# Antibody variants against a cupin barrel protein

The target was the Cupin 2 conserved barrel domain protein.

Target sequence: MHPGKQAVELCYSLAHAIVPVGETSLVHSLRTSEVYYILSGQAQMHIDDFAEFVVAGDAIYIPPNAKQFITNCGDEPLVFICIVDPAWRQEDETIFPR

Starting antibody Fv, with heavy (H:) and light (L:) chains each numbered sequentially: VH: QVQLQESGPGLVKPSETLSLTCTVSGFSDSYYQWHWVRQAPGKGLEWLGVIRSSLSTSYNTPFTSRLTISVDTSKNQFSLKLSSVTAADTAVYYCARSQTGAADHWGQGTLVTVSS VL: EIVLTQSPDFQSVTPKEKVTITCRASQSANDFLHWYQQKPDQSPKLLIKHATTLESGIPSRFSGSGSGTDFTLTINSLEAEDAATYYCQQSFRRILTFGQGTKLEIK

Every structure and binding outcome here came from prediction, and nothing was measured.

## H:Q99P

We begin in CDR-H3, where H:Gln99 became proline. The glutamine lay against target Phe50 and hydrogen-bonded to the backbones of Asp49 and Ala51. Predicted affinity rose, making this the running best. Proline gave up the Asp49 bond but kept the Phe50 contact and the main-chain bond to Ala51, so the glutamine side chain was apparently dispensable.

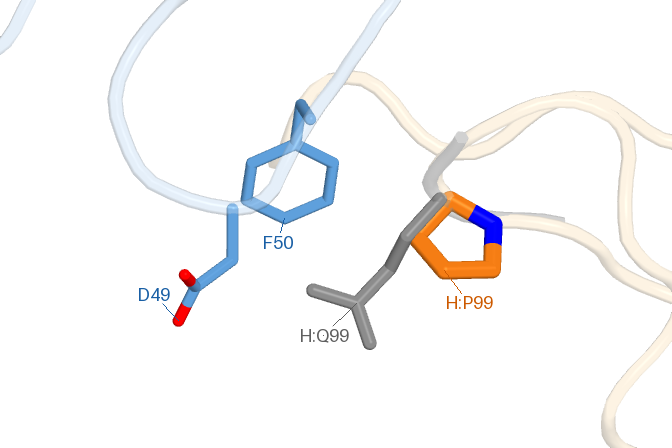
H:Q99P beside Asp49 and Phe50, with the old side chain gray, the new one orange and target residues blue. In every panel, a dashed line is a polar contact in that particular model; a bond that most other predictions lack is treated as absent in the text.

## H:Y31V

In CDR-H1, valine replaced H:Tyr31, which touched target Ile47 and Phe50 and hydrogen-bonded to the backbone of Tyr61. By the model, this variant was less likely to bind, and it was dropped. Valine reached only Phe50, probably because it lacks tyrosine's length and hydroxyl. Among other shifts, H:Ser30 left Phe50 and L:Asp31 gained a salt bridge to target Arg98.

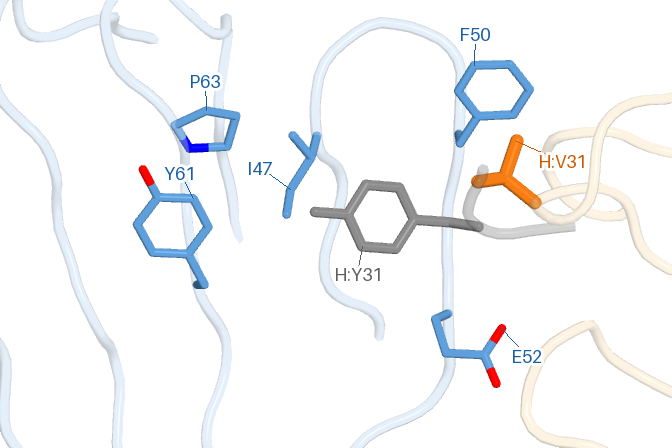
H:Y31V with target Ile47, Phe50, Glu52, Tyr61 and Pro63.

## H:P99D

This step put aspartate in place of H:Pro99, which rested on target Phe50 and shared a backbone bond with Ala51. Predicted affinity fell far below the running best, so proline stayed. The model could not place the antibody reliably. A negative charge may have been unwelcome between a hydrophobic ring and the target's acidic Asp49.

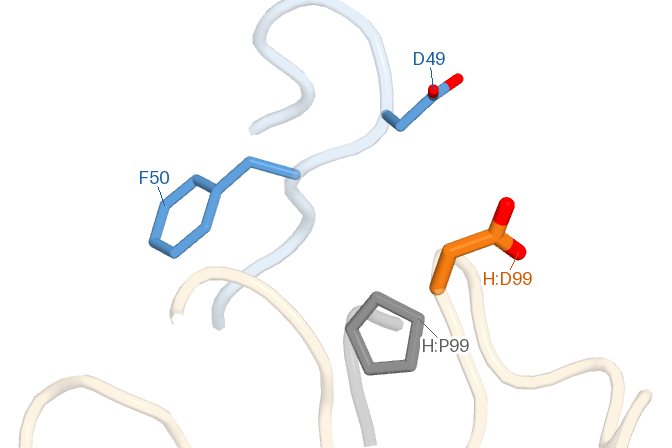
H:P99D near target Asp49 and Phe50.

## H:Y32F

Now consider a single hydroxyl. H:Tyr32, another neighbor of target Phe50, became phenylalanine. The swap lowered predicted affinity and was set aside. The new ring only grazed Phe50, H:Ser30 lost that residue, and H:Tyr31 lost target Ile47 and Tyr61, although some contacts formed elsewhere. The hydroxyl may have helped position the whole loop.

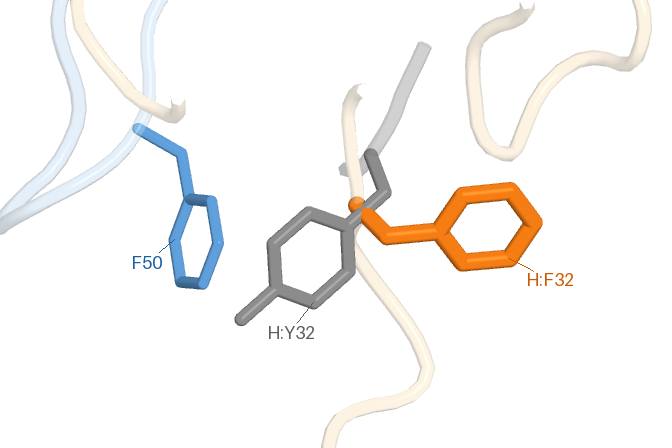
H:Y32F beside target Phe50.

## H:Y32V

The same H:Tyr32, with its ring against target Phe50, was then changed to valine. The model judged binding far less likely than for the running best. It gave no dependable pose, but both swaps here suggested that the ring and its hydroxyl each mattered.

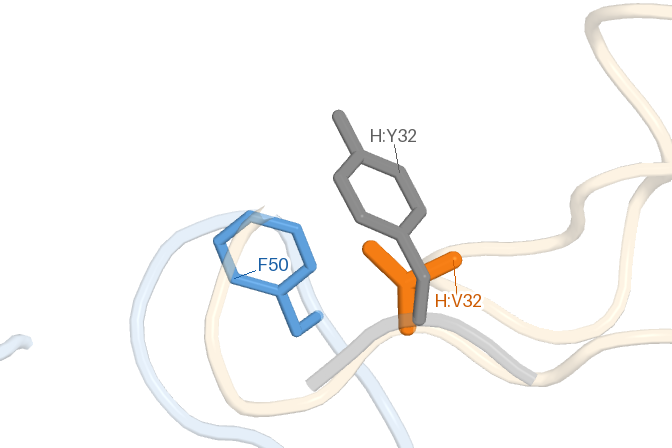
H:Y32V with target Phe50.

## H:S53T/L:R94Y

Here threonine replaced H:Ser53, which hydrogen-bonded to target Glu52, and tyrosine replaced L:Arg94, which lay along target Phe53. Predicted affinity dropped sharply, and neither swap was kept. There was no trustworthy complex to inspect. Either the added branch or the rigid ring could have fitted poorly, and the pair did not tell us which.

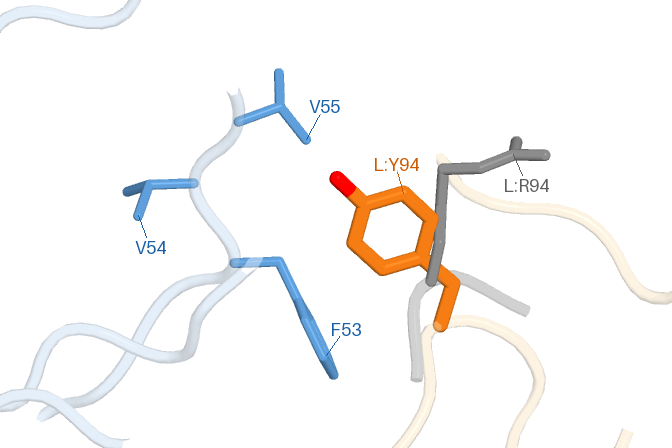
L:R94Y near target Phe53, Val54 and Val55.

## L:R94L

Next, L:Arg94 alone, the CDR-L3 contact with target Phe53, became leucine. This design was less likely to bind, by the model, and the running best stood. Leucine still touched Phe53, and H:Gln33 even gained contact with target Glu52, so the contacts did not explain the loss.

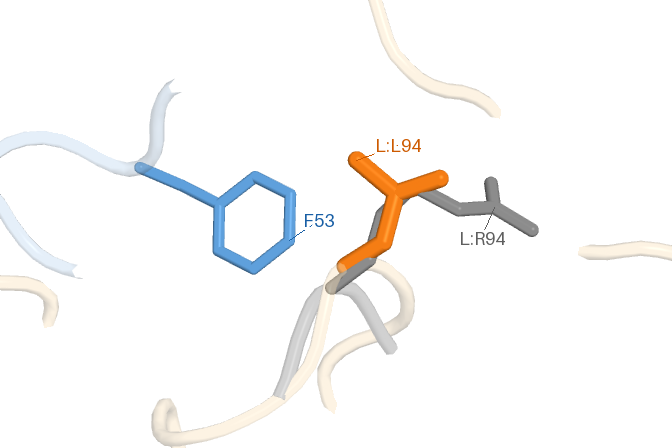
L:R94L beside target Phe53.

## H:S98T

H:Ser98 in CDR-H3 had no consistent contact with the target, and this step made it threonine. Predicted affinity was far lower, so serine remained. The model settled on no clear pose. Perhaps the extra methyl group disturbed the loop, shifting the adjacent backbone that bonded to target Ala51.

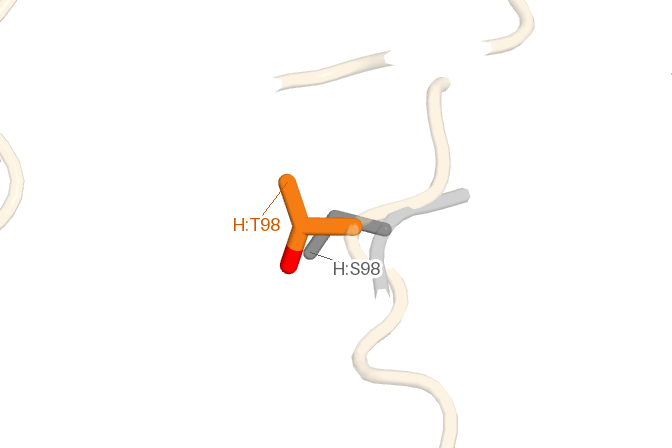
H:S98T, with no target residue near enough to be drawn.

## H:T100F

Further along that loop, phenylalanine replaced H:Thr100, which sat against target Phe50 and Ala51. Binding became much less likely in the model, and the swap was discarded. No reliable arrangement emerged. With the two backbones so close here, there was probably little room for a ring.

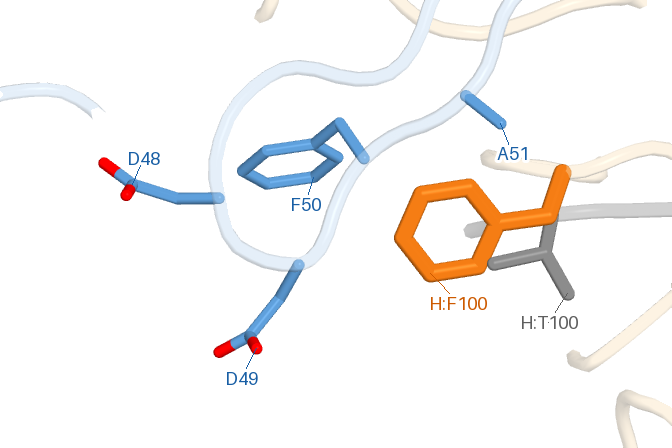
H:T100F with target Asp48, Asp49, Phe50 and Ala51.

## H:Y31T/L:F32N

This step exchanged two aromatic residues for smaller polar ones. H:Tyr31, which met target Ile47, Phe50 and Tyr61, became threonine. L:Phe32, which covered target Gln44, His46 and Ala51, became asparagine. The pair had far lower predicted affinity and went no further. Its pose was uncertain. Losing broad packing surfaces was a plausible cause, though neither swap could be singled out.

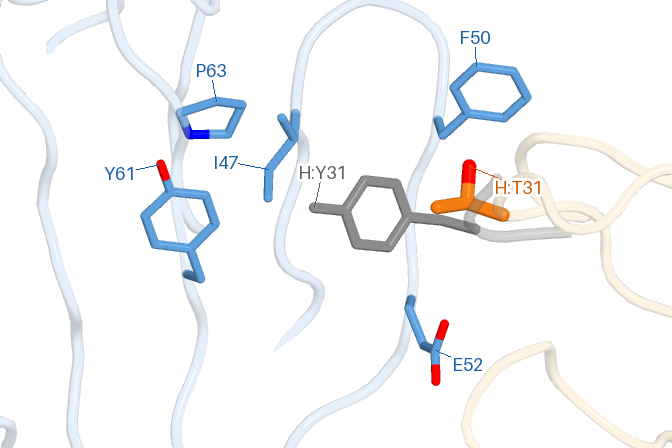
H:Y31T among target Ile47, Phe50, Glu52, Tyr61 and Pro63.

## L:F92M

In CDR-L3, methionine replaced L:Phe92, which leaned on target Thr71 and Cys73 while its backbone bonded to Gln44. The model found binding far less likely, and phenylalanine was retained. The new contacts could not be read with confidence. Methionine is also hydrophobic, but narrow and flexible, which suggested that the flat ring itself mattered.

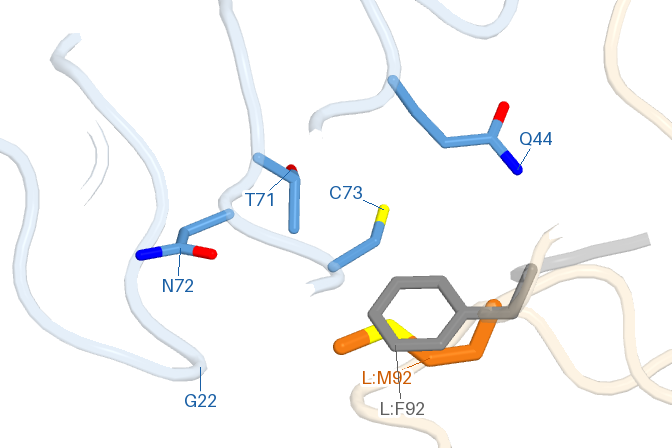
L:F92M near target Gly22, Gln44, Thr71, Asn72 and Cys73.

## H:T100I/L:F92Q

Isoleucine then replaced H:Thr100, the neighbor of target Phe50 and Ala51, while glutamine replaced L:Phe92, the partner of target Gln44, Thr71 and Cys73. Predicted affinity fell steeply, leaving the running best unchanged. The model offered no convincing complex. Crowding in CDR-H3, loss of the light-chain ring, or both could have been responsible.

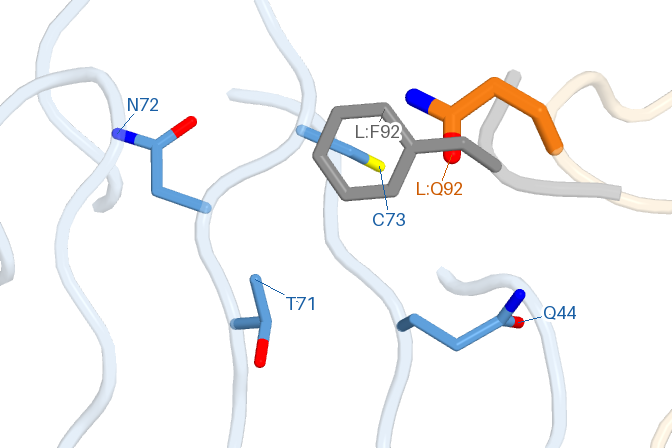
L:F92Q with target Gln44, Thr71, Asn72 and Cys73.

## L:R94E

Now take a charge reversal: L:Arg94, lying against target Phe53, became glutamate. By the model, the variant was more likely to bind, and it became the running best, carrying H:Q99P/L:R94E.

Glutamate kept the Phe53 contact, while H:Ser53 lost its hydrogen bond to target Glu52, so the contacts did not account for the gain. Arginine, leucine and glutamate all touched the same ring. Charge may have made the difference, perhaps by easing repulsion among the antibody's own arginines.

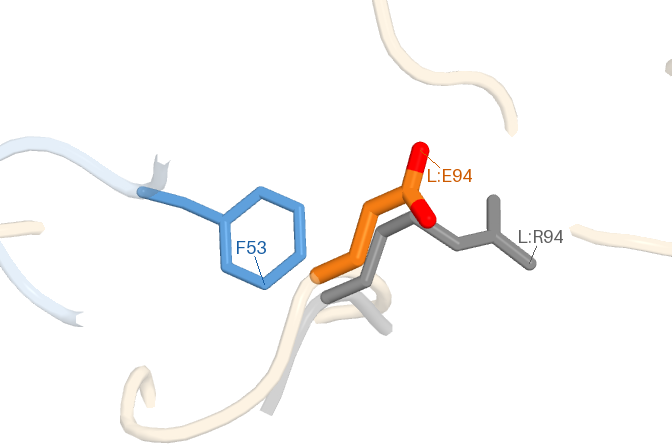
L:R94E beside target Phe53.

## H:Y31I/L:F32Q

Isoleucine took the place of H:Tyr31, which contacted target Ile47, Phe50 and Tyr61, and glutamine that of L:Phe32, which contacted target Gln44, His46 and Ala51. Predicted affinity was much lower, and both swaps were dropped. The antibody had no well-defined placement. As with the earlier pair, at least one of these rings seemed hard to replace.

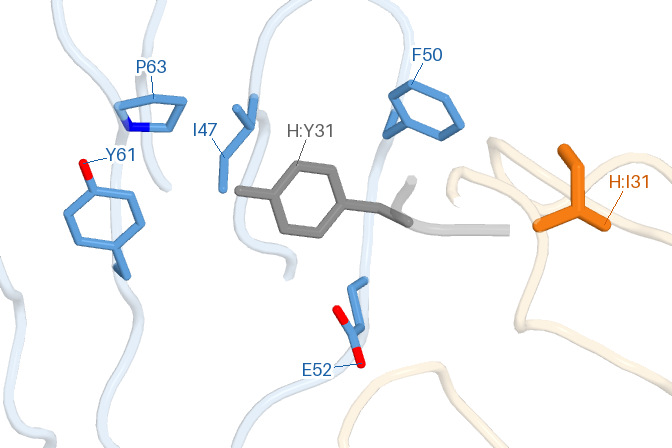
H:Y31I, overlaid on the earlier design's pose, with target Ile47, Phe50, Glu52, Tyr61 and Pro63.

## H:T100W

H:Thr100, still against target Phe50 and Ala51, was changed to tryptophan. This left the design far less likely to bind, by the model, and the running best held. No credible pose was found. The result echoed phenylalanine and supported the idea of a tight space.

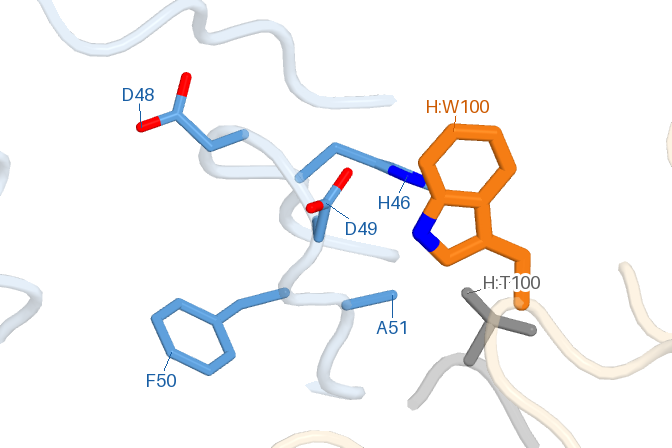
H:T100W near target His46, Asp48, Asp49, Phe50 and Ala51.

## H:P99G/H:T100S

Two neighbors changed together, H:Pro99 to glycine and H:Thr100 to serine. Both had touched target Phe50 and Ala51. Predicted affinity was higher, and the pair joined L:R94E in the new running best.

Glycine lost the packing against Phe50 but preserved the backbone bond to Ala51, while serine only brushed target Asp49, Phe50 and Ala51. Smaller residues may have let the loop sit against the target strand with less strain. Neither swap was tried alone, so the credit belonged to the pair.

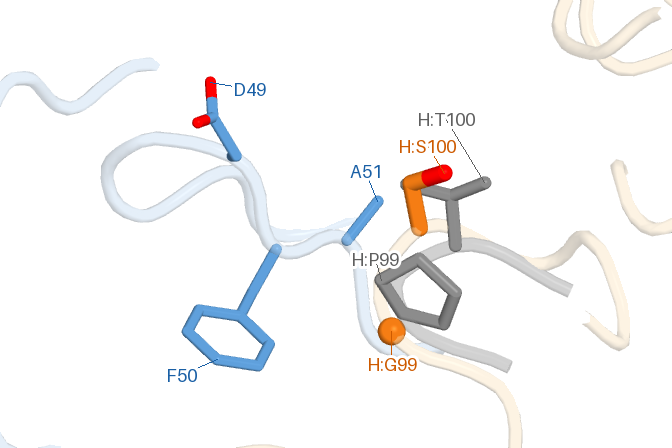
H:P99G/H:T100S with target Asp49, Phe50 and Ala51.

## L:F92I/L:R93L

Back in CDR-L3, isoleucine replaced L:Phe92, which met target Gln44, Thr71 and Cys73. Leucine replaced L:Arg93, which bonded to the backbone of target Cys73 and formed a salt bridge with Asp75. The model made binding far less likely, and the pair was rejected. Its pose was unresolved. Isoleucine offers no flat ring and leucine no charge, and either loss might have been costly.

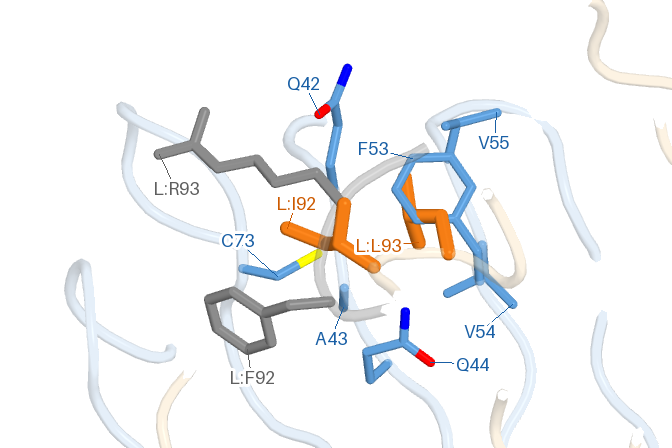
L:F92I/L:R93L, overlaid on the earlier design's pose, with target residues including Gln44, Phe53 and Cys73.

## H:S53I

In CDR-H2, H:Ser53, by then only skimming target Glu52, became isoleucine. Predicted affinity went down, so serine stayed. Isoleucine made no lasting contact with the target, and a branched hydrophobic group was probably a poor neighbor for a carboxylate.

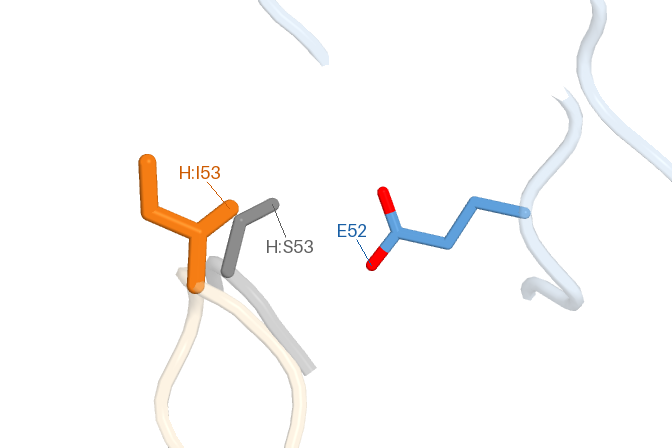
H:S53I beside target Glu52.

## H:Q99G/H:T100S/L:R94E

The best design overall differed from the start by these three swaps, and its predicted affinity was far higher.

Its sequence: VH: QVQLQESGPGLVKPSETLSLTCTVSGFSDSYYQWHWVRQAPGKGLEWLGVIRSSLSTSYNTPFTSRLTISVDTSKNQFSLKLSSVTAADTAVYYCARSGSGAADHWGQGTLVTVSS VL: EIVLTQSPDFQSVTPKEKVTITCRASQSANDFLHWYQQKPDQSPKLLIKHATTLESGIPSRFSGSGSGTDFTLTINSLEAEDAATYYCQQSFREILTFGQGTKLEIK

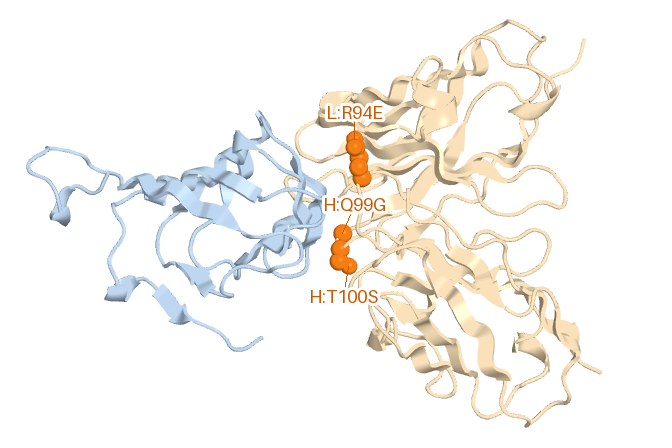
The whole final complex, with the target pale blue, the binder pale orange and the side chains changed by H:Q99G/H:T100S/L:R94E as orange spheres.

So what did this target want from a binder? The predictions favored aromatic side chains against its strands. H:Tyr31 and H:Tyr32, with H:Ser30, gathered around target Phe50, and H:Tyr31 also reached Ile47 and the Tyr61 backbone. L:Phe92 lay on target Thr71 and Cys73. L:Phe32 covered target Gln44, His46 and Ala51, though it was never changed alone.

The favored design also kept a set of polar links. H:Gln33 and the backbone of H:Gly99 bonded to target Ala51, the backbones of L:Ser91 and L:Phe92 bonded to target Gln44, and positively charged L:Arg93 paired with target Asp75. H:Arg52 and L:Glu94 met target Phe53, with glutamate preferred over arginine or leucine at L:94.

Elsewhere, the predictions favored small residues: serine at H:53 and H:98, and glycine with serine at H:99 and H:100. They argued against aspartate at H:99, large rings at H:100, branched replacements at H:53 or H:98, and trading the interface aromatics for smaller side chains, even hydrophobic ones.